# Fitting an antibody to a helix-turn-helix protein

How can an antibody grip a surface where acidic, basic and greasy side chains lie close together? This site on a helix-turn-helix domain-containing protein spans a helix and the adjoining loop, so a binder must accommodate mixed charges, nonpolar patches and exposed backbone.

Target: MSEETEVLTVEGLAKLLGRTEASIREGIRRGVPWLPKSFKMGNRHCWLKEDVRLFLREYRDGAHRTSKPGRKRHPVPTLRRA

Starting antibody Fv: VH: QVQLQQSGPELVRPGASVKMSCKASGYTSTSGLYHWVKQRPGQALEWIGMISSYYLRATLNQKFRGKATLNVDKSSNTAYMQLSSLTSEDSAVYYCARRDSSIFYWGQGTTLTVSS VL: DIQMTQSPASLSASVGETVTITCRASENVGDELTWYQQKQGKSPQLLVYNTDNLAEGVPSRFSGSGSGTQFSLKINSLQPEDFGGYFCQHYYYKPLTFGGGTKLEVK

Backbone model:
């Protein structure tokens, strides 16, 4: 019926975002604001594709554009995983 | 057709609190950023803050910390703003706006009058 | 905070004239600047978004230009319905800030 949910790995997310896998792994390690927070299945980083799309919509709309540099903490929310 | 419908005008006493609403319709996603803006007569608009309906996290203009509290009910596509410890300086028209790409869609405004 | 300085604060013009309103940002806002018209007692009405994109239904006599810290709204051949308030808004960094407004008056 509706194939609404698909799990992305680092490879899948890299392809979706047009980035390298190395860029995604570095982004996870650094906690960059342009990357949605992953969840673990076993020891692998995963994302729900629909959540990535919702994250990207709010990112496009300025969700993570903070105050000018000089603020110590970027307001990156703590995700509540489903 | 994105539309934002704000709650009606409020007349309240100093020291009270008030809660306003902003209901969105016509959006294809429950994910969105609701902004709140204050306009006193003859004054420039002031950004109060925004709340993410996906993360349920608010970012407030420092000027409004302790004055405004932002919430959203994702299931009803309705954002809320509560203003506390009201004074005459809080009398204004309050707008909500929701950003979609580069465009902000504005509600019709809620007039708040704080009067003894 | 990025300060938006809008000029002039008021402007008198006749129908048929061409006018220009400017906004200066204290810091670079890229092209993330929007122009609104606001009639007294009404909510802001979008004119130009992202510097130079004319909003749906807005007459082509309106145009926006600029980048970075200097932005302009131009209204060619003023019509009677064009008199009222105008202001700019950036949406680059938080807090979002607005120009102080320009009151465009008949003559």
């Amino acid at each position: 019926m509706s194939e609404e949910t698909e799990v992305l790995t680092v490879e899948g997310l890299a392809k979706l975002l047009g980035r390298t896998e190395a860029s995604i792994r570095e982004g996870i390690r650094r906690g960059v604001p342009w990357l949605p927070k992953s969840f673990k299945m076993g020891n692998r980083h995963c994302w729900l594709k629909e959540d990535v799309r919702l994250f990207l919509r709010e990112y496009r709309d300025g969700a993570h554009r903070t105050s000018k540099p000089g603020r110590k903490r970027h307001p990156v929310p703590t995700l509540r995983r489903a | 057709q994105v539309q934002l419908q704000q709650s009606g005008p409020e007349l309240v006493r100093p020291g009270a609190s008030v809660k306003m609403s902003c209901k969105a319709s016509g959006y294809t996603s429950t994910s969105g950023l609701y902004h709140w803006v204050k306009q006193r007569p003859g004054q420039a608009l002031e950004w109060i803050g925004m709340i993410s309906s996906y993360y349920l996290r608010a970012t407030l203009n420092q000027k409004f910390r302790g004055k405004a509290t932002l919430n959203v009910d994702k299931s009803s596509n309705t954002a809320y703003m509560q203003l506390s410890s009201l004074t005459s300086e809080d009398s204004a028209v309050y707008y909500c706006a929701r950003r979609d790409s580069s465009i902000f869609y504005w509600g019709q405004g809620t007039t708040l009058t704080v009067s003894s | 905070d990025i300060q938006m300085t809008q000029s002039p604060a008021s402007l008198s013009a006749s129908v048929g004239e061409t006018v220009t309103i400017t906004c200066r940002a204290s810091e670079n806002v890229g092209d993330e600047l929007t122009w609104y018209q606001q009639k007294q007692g009404k909510s802001p009405q979008l004119l130009v978004y992202n510097t130079d994109n004319l909003a749906e239904g807005v007459p082509s006599r309106f145009s926006g230009s600029g980048s970075g810290t200097q932005f302009s709204l131009k209204i060619n051949s003023l019509q009677p319905e064009d008199f009222g308030g105008y202001f700019c808004q950036h949406y680059y960094y938080k807090p979002l800030t607005f120009g102080g407004g320009t009151k465009l008056e008949v003559k």

All structures are computed, and each change in binding is a model's judgment of the interface, not a measurement. Antibody residues are marked HC (heavy chain) or LC (light chain) and numbered sequentially along each chain; unmarked residues are the target's. Each trial is compared with the working design, the best so far.

## Trial 1: HC S53->G / HC Y54->G

In CDR-H2, HC S53 grazes target E58, while HC Y54 rests on L54 and hydrogen-bonds to E58 through its backbone. What do two glycines do?

Prediction: Affinity falls, and no reliable pose emerges. Losing the ring and loosening the loop may both contribute.

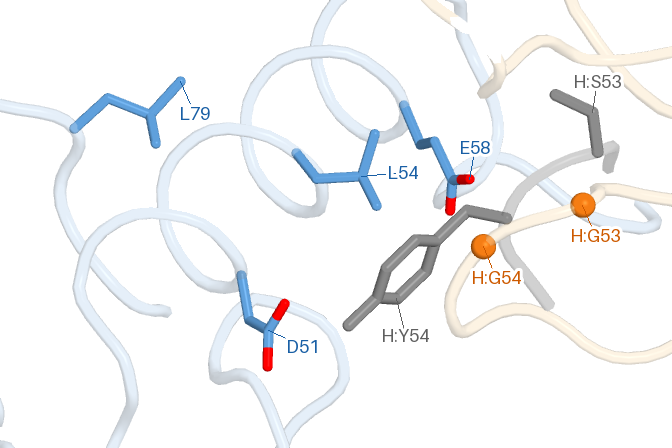
HC S53->G / HC Y54->G near target L54 and E58; close-ups show old side chains gray, new ones orange and target residues blue. These views use one predicted model apiece and draw its polar contacts as dashes; a bond that most other predictions lack is treated as absent in the text.

## Trial 2: HC R99->Q / HC S101->D

Both CDR-H3 residues hydrogen-bond with target D61, and HC S101 also touches R60. How does a more negative loop fare?

Prediction: It is inferior by the score, with an uncertain pose. Removing a cation and adding an acid plausibly creates repulsion with D61.

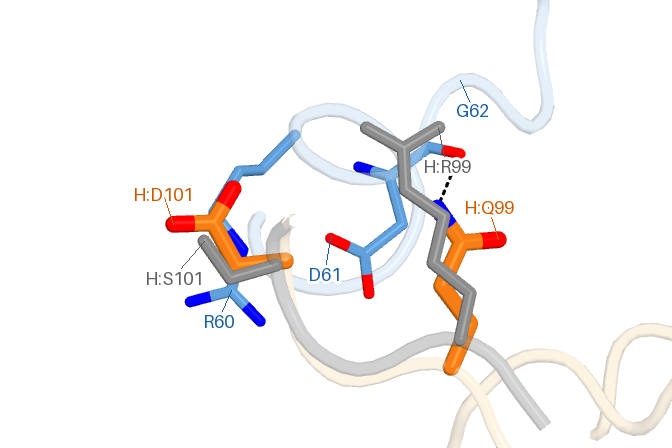
HC R99->Q / HC S101->D near target R60 and D61.

## Trial 3: HC S52->P / HC R99->A

HC S52 hydrogen-bonds to target E58, and HC R99 to the backbone of D61. What if both become nonpolar?

Prediction: The pair is predicted to weaken binding, and the model cannot settle on a pose. Neither new side chain can hydrogen-bond, and proline may distort CDR-H2.

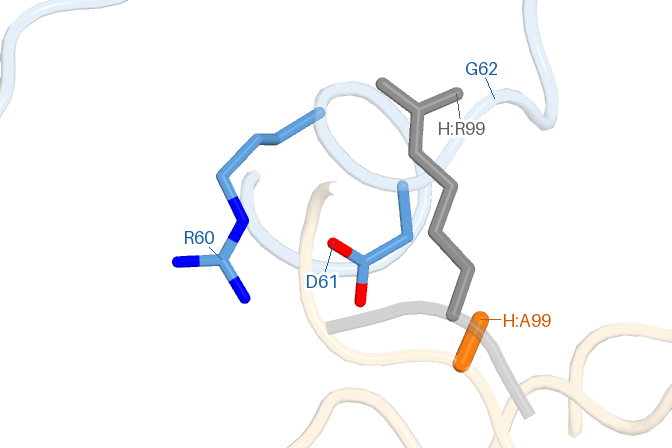
HC R99->A near target R60, D61 and G62.

## Trial 4: HC Y54->K / HC S101->V

HC Y54 lies against target L54, and HC S101 against R60. How do lysine and valine compare?

Prediction: Predicted affinity is lower, with no dependable pose. Lysine may cover leucine poorly, or branched valine may crowd CDR-H3.

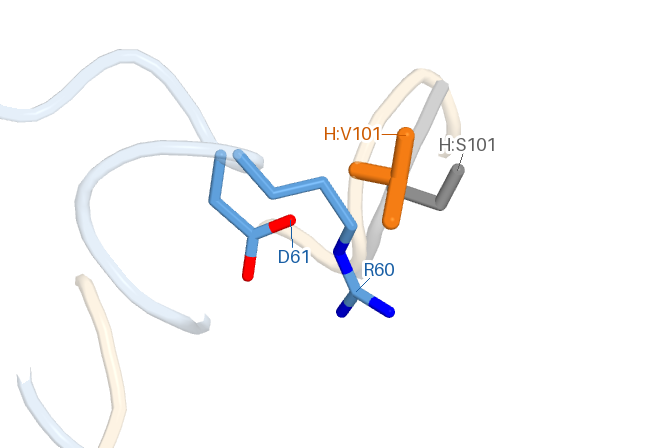
HC S101->V, overlaid on the earlier pose, near target R60 and D61.

## Trial 5: HC S101->P / LC E32->M

The HC S101 backbone bonds to target D61, and LC E32 in CDR-L1 forms a salt bridge with R65. What follows from replacing both?

Prediction: The mutations are predicted to diminish binding and leave the pose unresolved. Proline lacks a backbone NH and methionine a charge, so both links are probably forfeited.

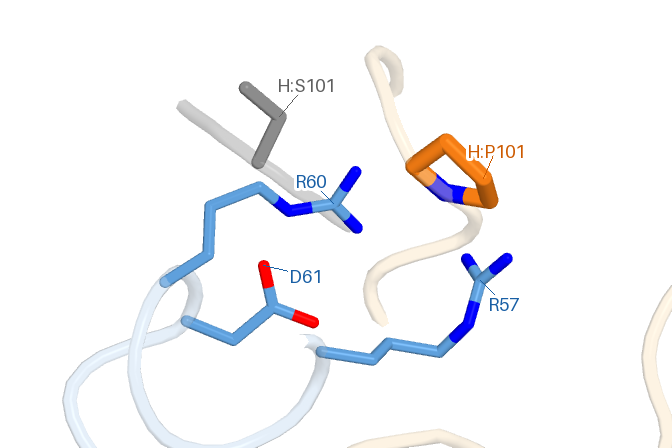
HC S101->P, overlaid on the earlier pose, near target R60 and D61.

## Trial 6: HC Y55->T / HC R99->Q

HC Y55 leans on target F55, and HC R99 on D61. What do smaller, neutral residues bring?

Prediction: Affinity drops, and the placement is unreliable. All three variants lacking HC R99 lose ground, suggesting that it matters, though none isolates it.

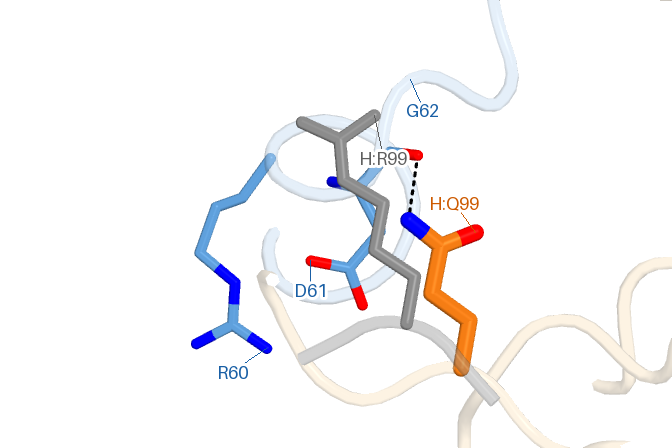
HC R99->Q near target R60, D61 and G62.

## Trial 7: HC S53->N / HC R57->S

HC S53 only brushes target E58, and HC R57 has no steady partner. Does changing them register?

Prediction: Predicted affinity is about the same, so the working design stays. Asparagine also just brushes E58 and serine finds no partner, which fits peripheral roles in this pose.

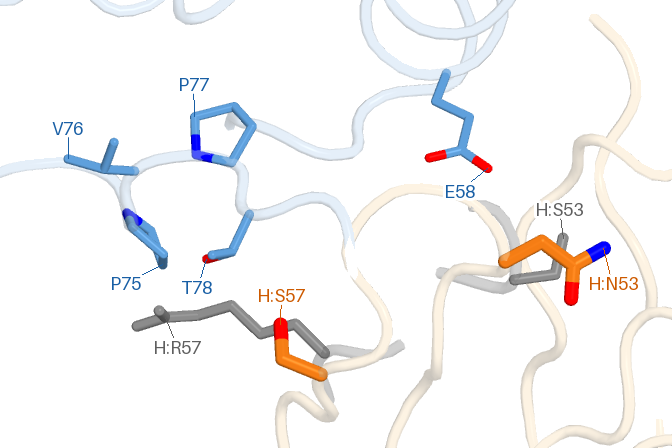
HC S53->N / HC R57->S, with target E58 and P75 to T78.

## Trial 8: LC E27->S / LC Y93->S

LC E27 pairs with target K68, while LC Y93 in CDR-L3 spreads over R65, S67, K68 and P69. What happens with serines?

Prediction: The variant is inferior by the score and has no trustworthy pose. Serine likely replaces neither the charge nor the broad ring.

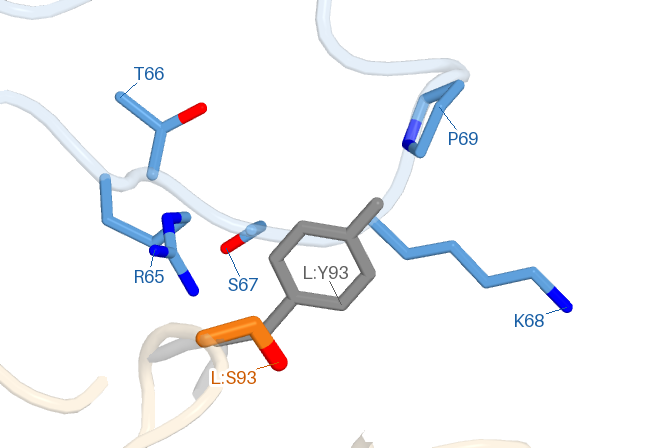
LC Y93->S, overlaid on the earlier pose, near target R65 to P69.

## Trial 9: HC Y54->F / LC K94->Y

HC Y54 touches target L54, and LC K94 hydrogen-bonds along the loop at G62, R65, T66 and S67. How do the new aromatics compare?

Prediction: Affinity rises sharply, and this becomes the working design. HC F54 contacts D51, L54, F55 and E58. LC Y94 lies over G62, R65 and T66, bonding to the G62 and R65 backbones. Broader packing and one less cation beside a basic loop may explain the gain, which cannot be assigned to either mutation alone.

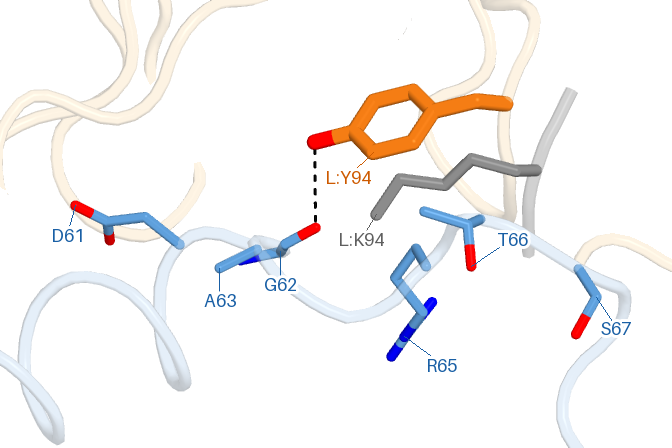
LC K94->Y near target G62, R65 and T66.

## Trial 10: HC S53->L / HC Y55->T

The HC S53 backbone now bonds to target E58, and HC Y55 touches F55 and H64. What do leucine and threonine change?

Prediction: The pair is predicted to strengthen binding and is carried forward. Yet HC L53 only grazes E58 and HC T55 makes no steady contact, so the contacts do not explain the gain. Since threonine is acceptable here, suspicion in trial 6 shifts toward HC R99->Q.

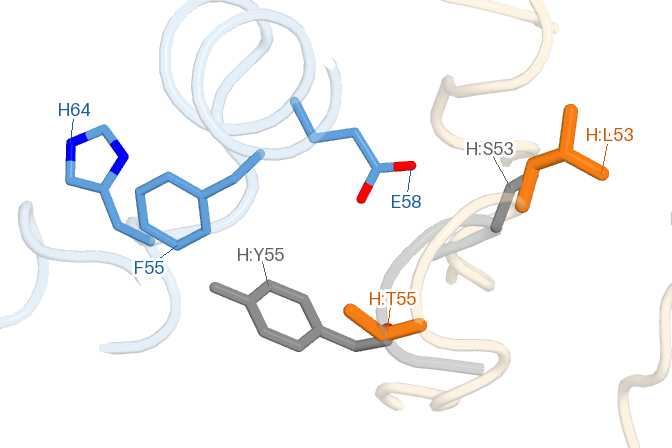
HC S53->L / HC Y55->T near target F55, E58 and H64.

## Trial 11: HC D100->P / LC Y92->K

HC D100 forms a salt bridge with target R60 but sits near acidic D61; LC Y92 bonds to R65 and touches P69. What is the net effect of replacing them?

Prediction: Predicted affinity is far lower, with no convincing pose. Proline cannot form the salt bridge, and lysine may be repelled by R65.

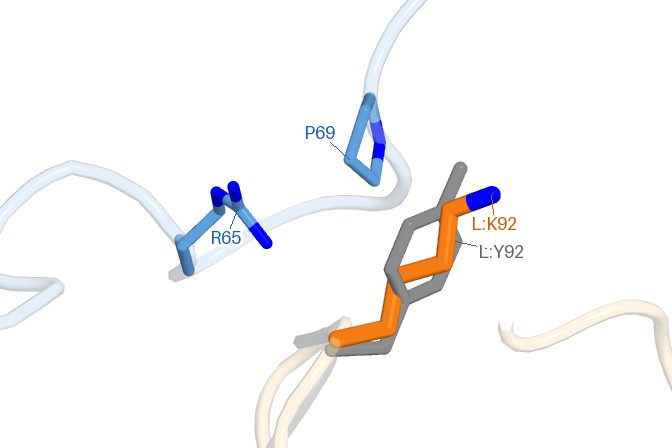
LC Y92->K, overlaid on the earlier pose, near target R65 and P69.

## Trial 12: HC S29->Y / HC S52->A

HC S29 in CDR-H1 skims target R57, and HC S52 hydrogen-bonds to E58. What results when one grows and the other shrinks?

Prediction: The variant is superior by the score and becomes the working design. HC Y29 has no steady contact and HC A52 hardly reaches E58. However, HC T30, HC L33 and HC M50 gain contacts with L54, G62 and A63 respectively, so the benefit may come from reseating the loops.

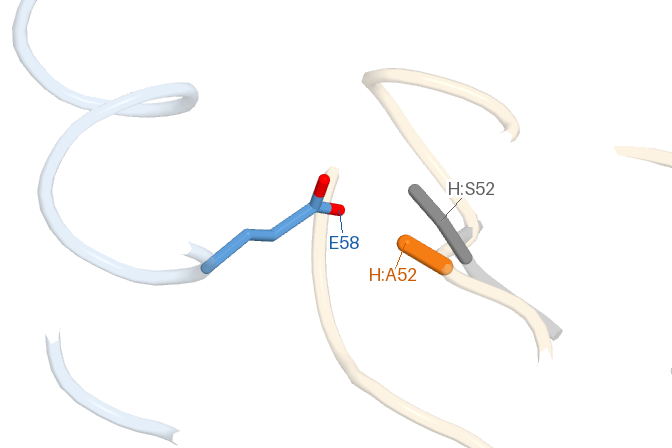
HC S52->A near target E58.

## Trial 13: HC A52->K / LC Y94->L

HC A52 sits at the edge of target E58, and LC Y94 covers G62, R65 and T66. How do lysine and leucine fare?

Prediction: Affinity falls steeply. HC K52 reaches A63, but HC M50 loses that contact, and HC T55 loses the F55 and E58 contacts it has acquired in the working design. LC L94 gives up G62. Lysine may displace its neighbors, while leucine lacks tyrosine's reach and hydroxyl.

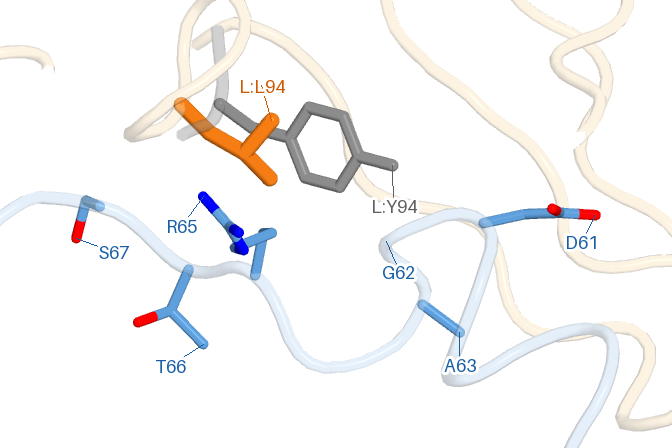
LC Y94->L near target G62, R65 and T66.

## Trial 14: HC L53->M / HC F54->H

The HC L53 backbone now bonds to target E58, and HC F54 nestles against D51, L54 and F55. What do methionine and histidine offer?

Prediction: The score is essentially unchanged, and neither mutation is kept. HC H54 preserves that packing and bonds to the D51 backbone, while HC M53 only skims E58. A polar ring can apparently serve here too.

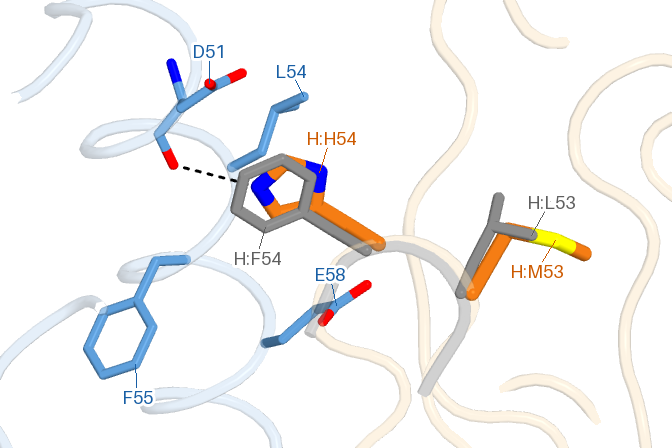
HC L53->M / HC F54->H near target D51, L54, F55 and E58, with the old binder overlaid on the new pose.

## Trial 15: HC S31->R / HC T59->L

HC S31 fits against target L54 and E58, and HC T59 against T66. What do larger side chains do?

Prediction: They are predicted to diminish binding greatly. HC R31 lands near target R57 and R60, HC L59 scarcely meets T66, and HC G32 loses its bond to E58. Charge repulsion is a likely contributor.

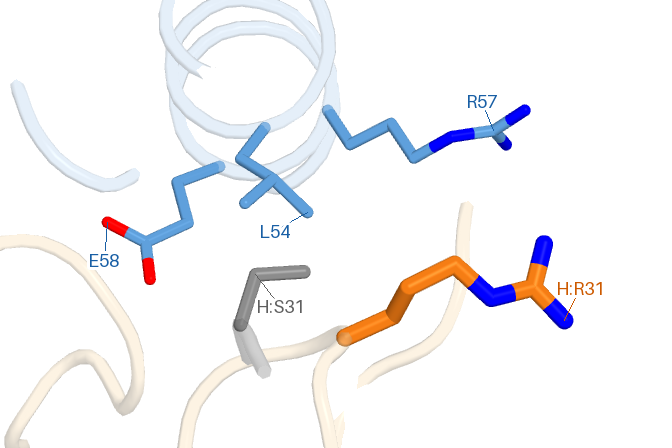
HC S31->R near target L54, R57 and E58.

## Trial 16: HC T55->N / LC Y92->S

HC T55 touches target F55 and bonds to E58; LC Y92 bonds to R65 and rests on P69. How do asparagine and serine compare?

Prediction: Predicted affinity is much lower. HC N55 has no lasting contact, and HC R57 loses contacts it has gained with A63 and H64. LC S92 keeps the R65 bond but not P69, suggesting that packing matters beyond the hydrogen bond.

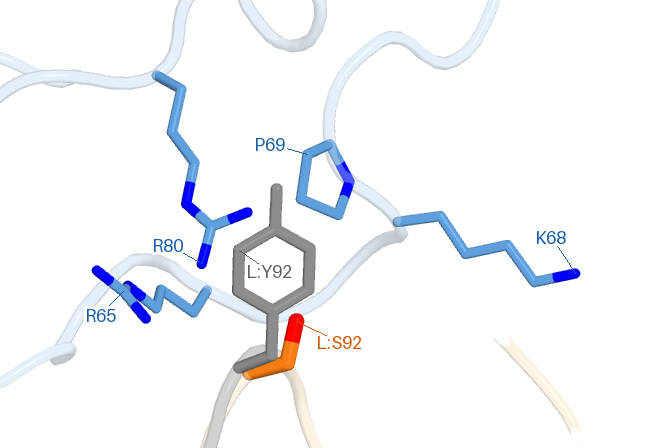
LC Y92->S near target R65 and P69.

## Trial 17: HC T30->V / LC Y93->R

HC T30 contacts target L54, and LC Y93 spans R65 to P69. What happens with valine and arginine?

Prediction: This variant is far inferior by the score. HC V30 leaves L54, and LC R93 merely grazes R65. As with serine in trial 8, losing the ring probably hurts, and arginine adds charge beside R65 and K68.

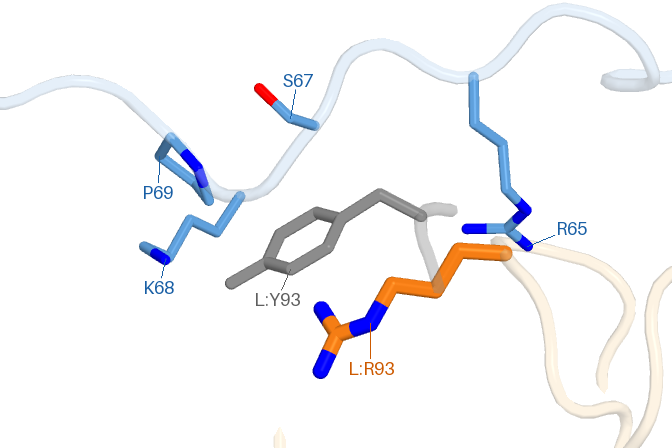
LC Y93->R near target R65, S67, K68 and P69.

## Trial 18: HC G32->E / HC L33->P

The HC G32 backbone bonds to target E58, and HC L33 contacts E58, D61, G62 and A63. What do glutamate and proline do here?

Prediction: Affinity plunges, and the pose is indeterminate. Glutamate may be repelled by E58 and D61, while proline may bend CDR-H1.

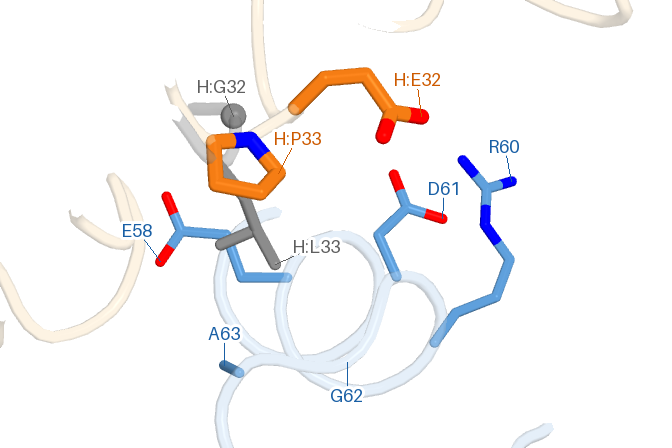
HC G32->E / HC L33->P, overlaid on the earlier pose, near target E58 and R60 to A63.

## What this target wants

The best design comes from trial 12 and carries HC S29->Y / HC S52->A / HC S53->L / HC Y54->F / HC Y55->T / LC K94->Y. Its predicted affinity is far higher than at the start, and its interface is modelled with confidence.

Final design: VH: QVQLQQSGPELVRPGASVKMSCKASGYTYTSGLYHWVKQRPGQALEWIGMIALFTLRATLNQKFRGKATLNVDKSSNTAYMQLSSLTSEDSAVYYCARRDSSIFYWGQGTTLTVSS VL: DIQMTQSPASLSASVGETVTITCRASENVGDELTWYQQKQGKSPQLLVYNTDNLAEGVPSRFSGSGSGTQFSLKINSLQPEDFGGYFCQHYYYYPLTFGGGTKLEVK

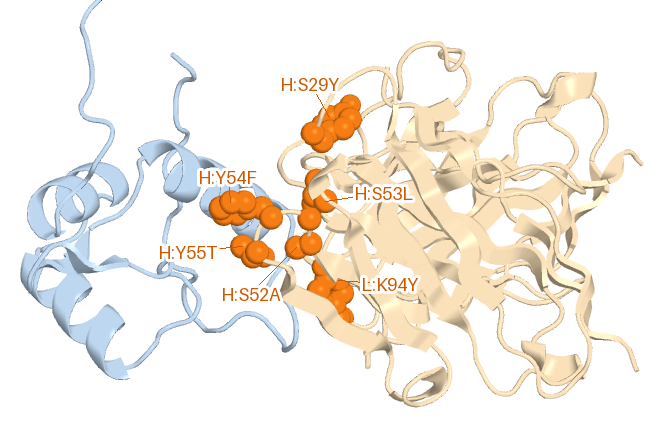
The final complex, with the target pale blue, the binder pale orange and mutated side chains as orange spheres.

Because mutations came in pairs, preferences at single positions remain inferences.

Along the helix, the predictions favor a ring at HC 54 against target D51, L54 and F55, with small residues at HC 31, HC 32 and HC 52 around E58. HC T55 and the backbones of HC 32, HC 53 and HC 54 hydrogen-bond to E58, and HC L33 covers the junction with the loop. In CDR-H3, the predictions favor keeping HC R99 and HC S101 at D61, and HC D100 opposite R60.

Along the basic loop, they favor tyrosines at LC 92, LC 93 and LC 94, with LC E32 and LC E27 pairing with R65 and K68. They disfavor new cations near target R57, R60, R65 or K68, new acids near E58 or D61, prolines in the contacting loops, and trimming away the light-chain rings.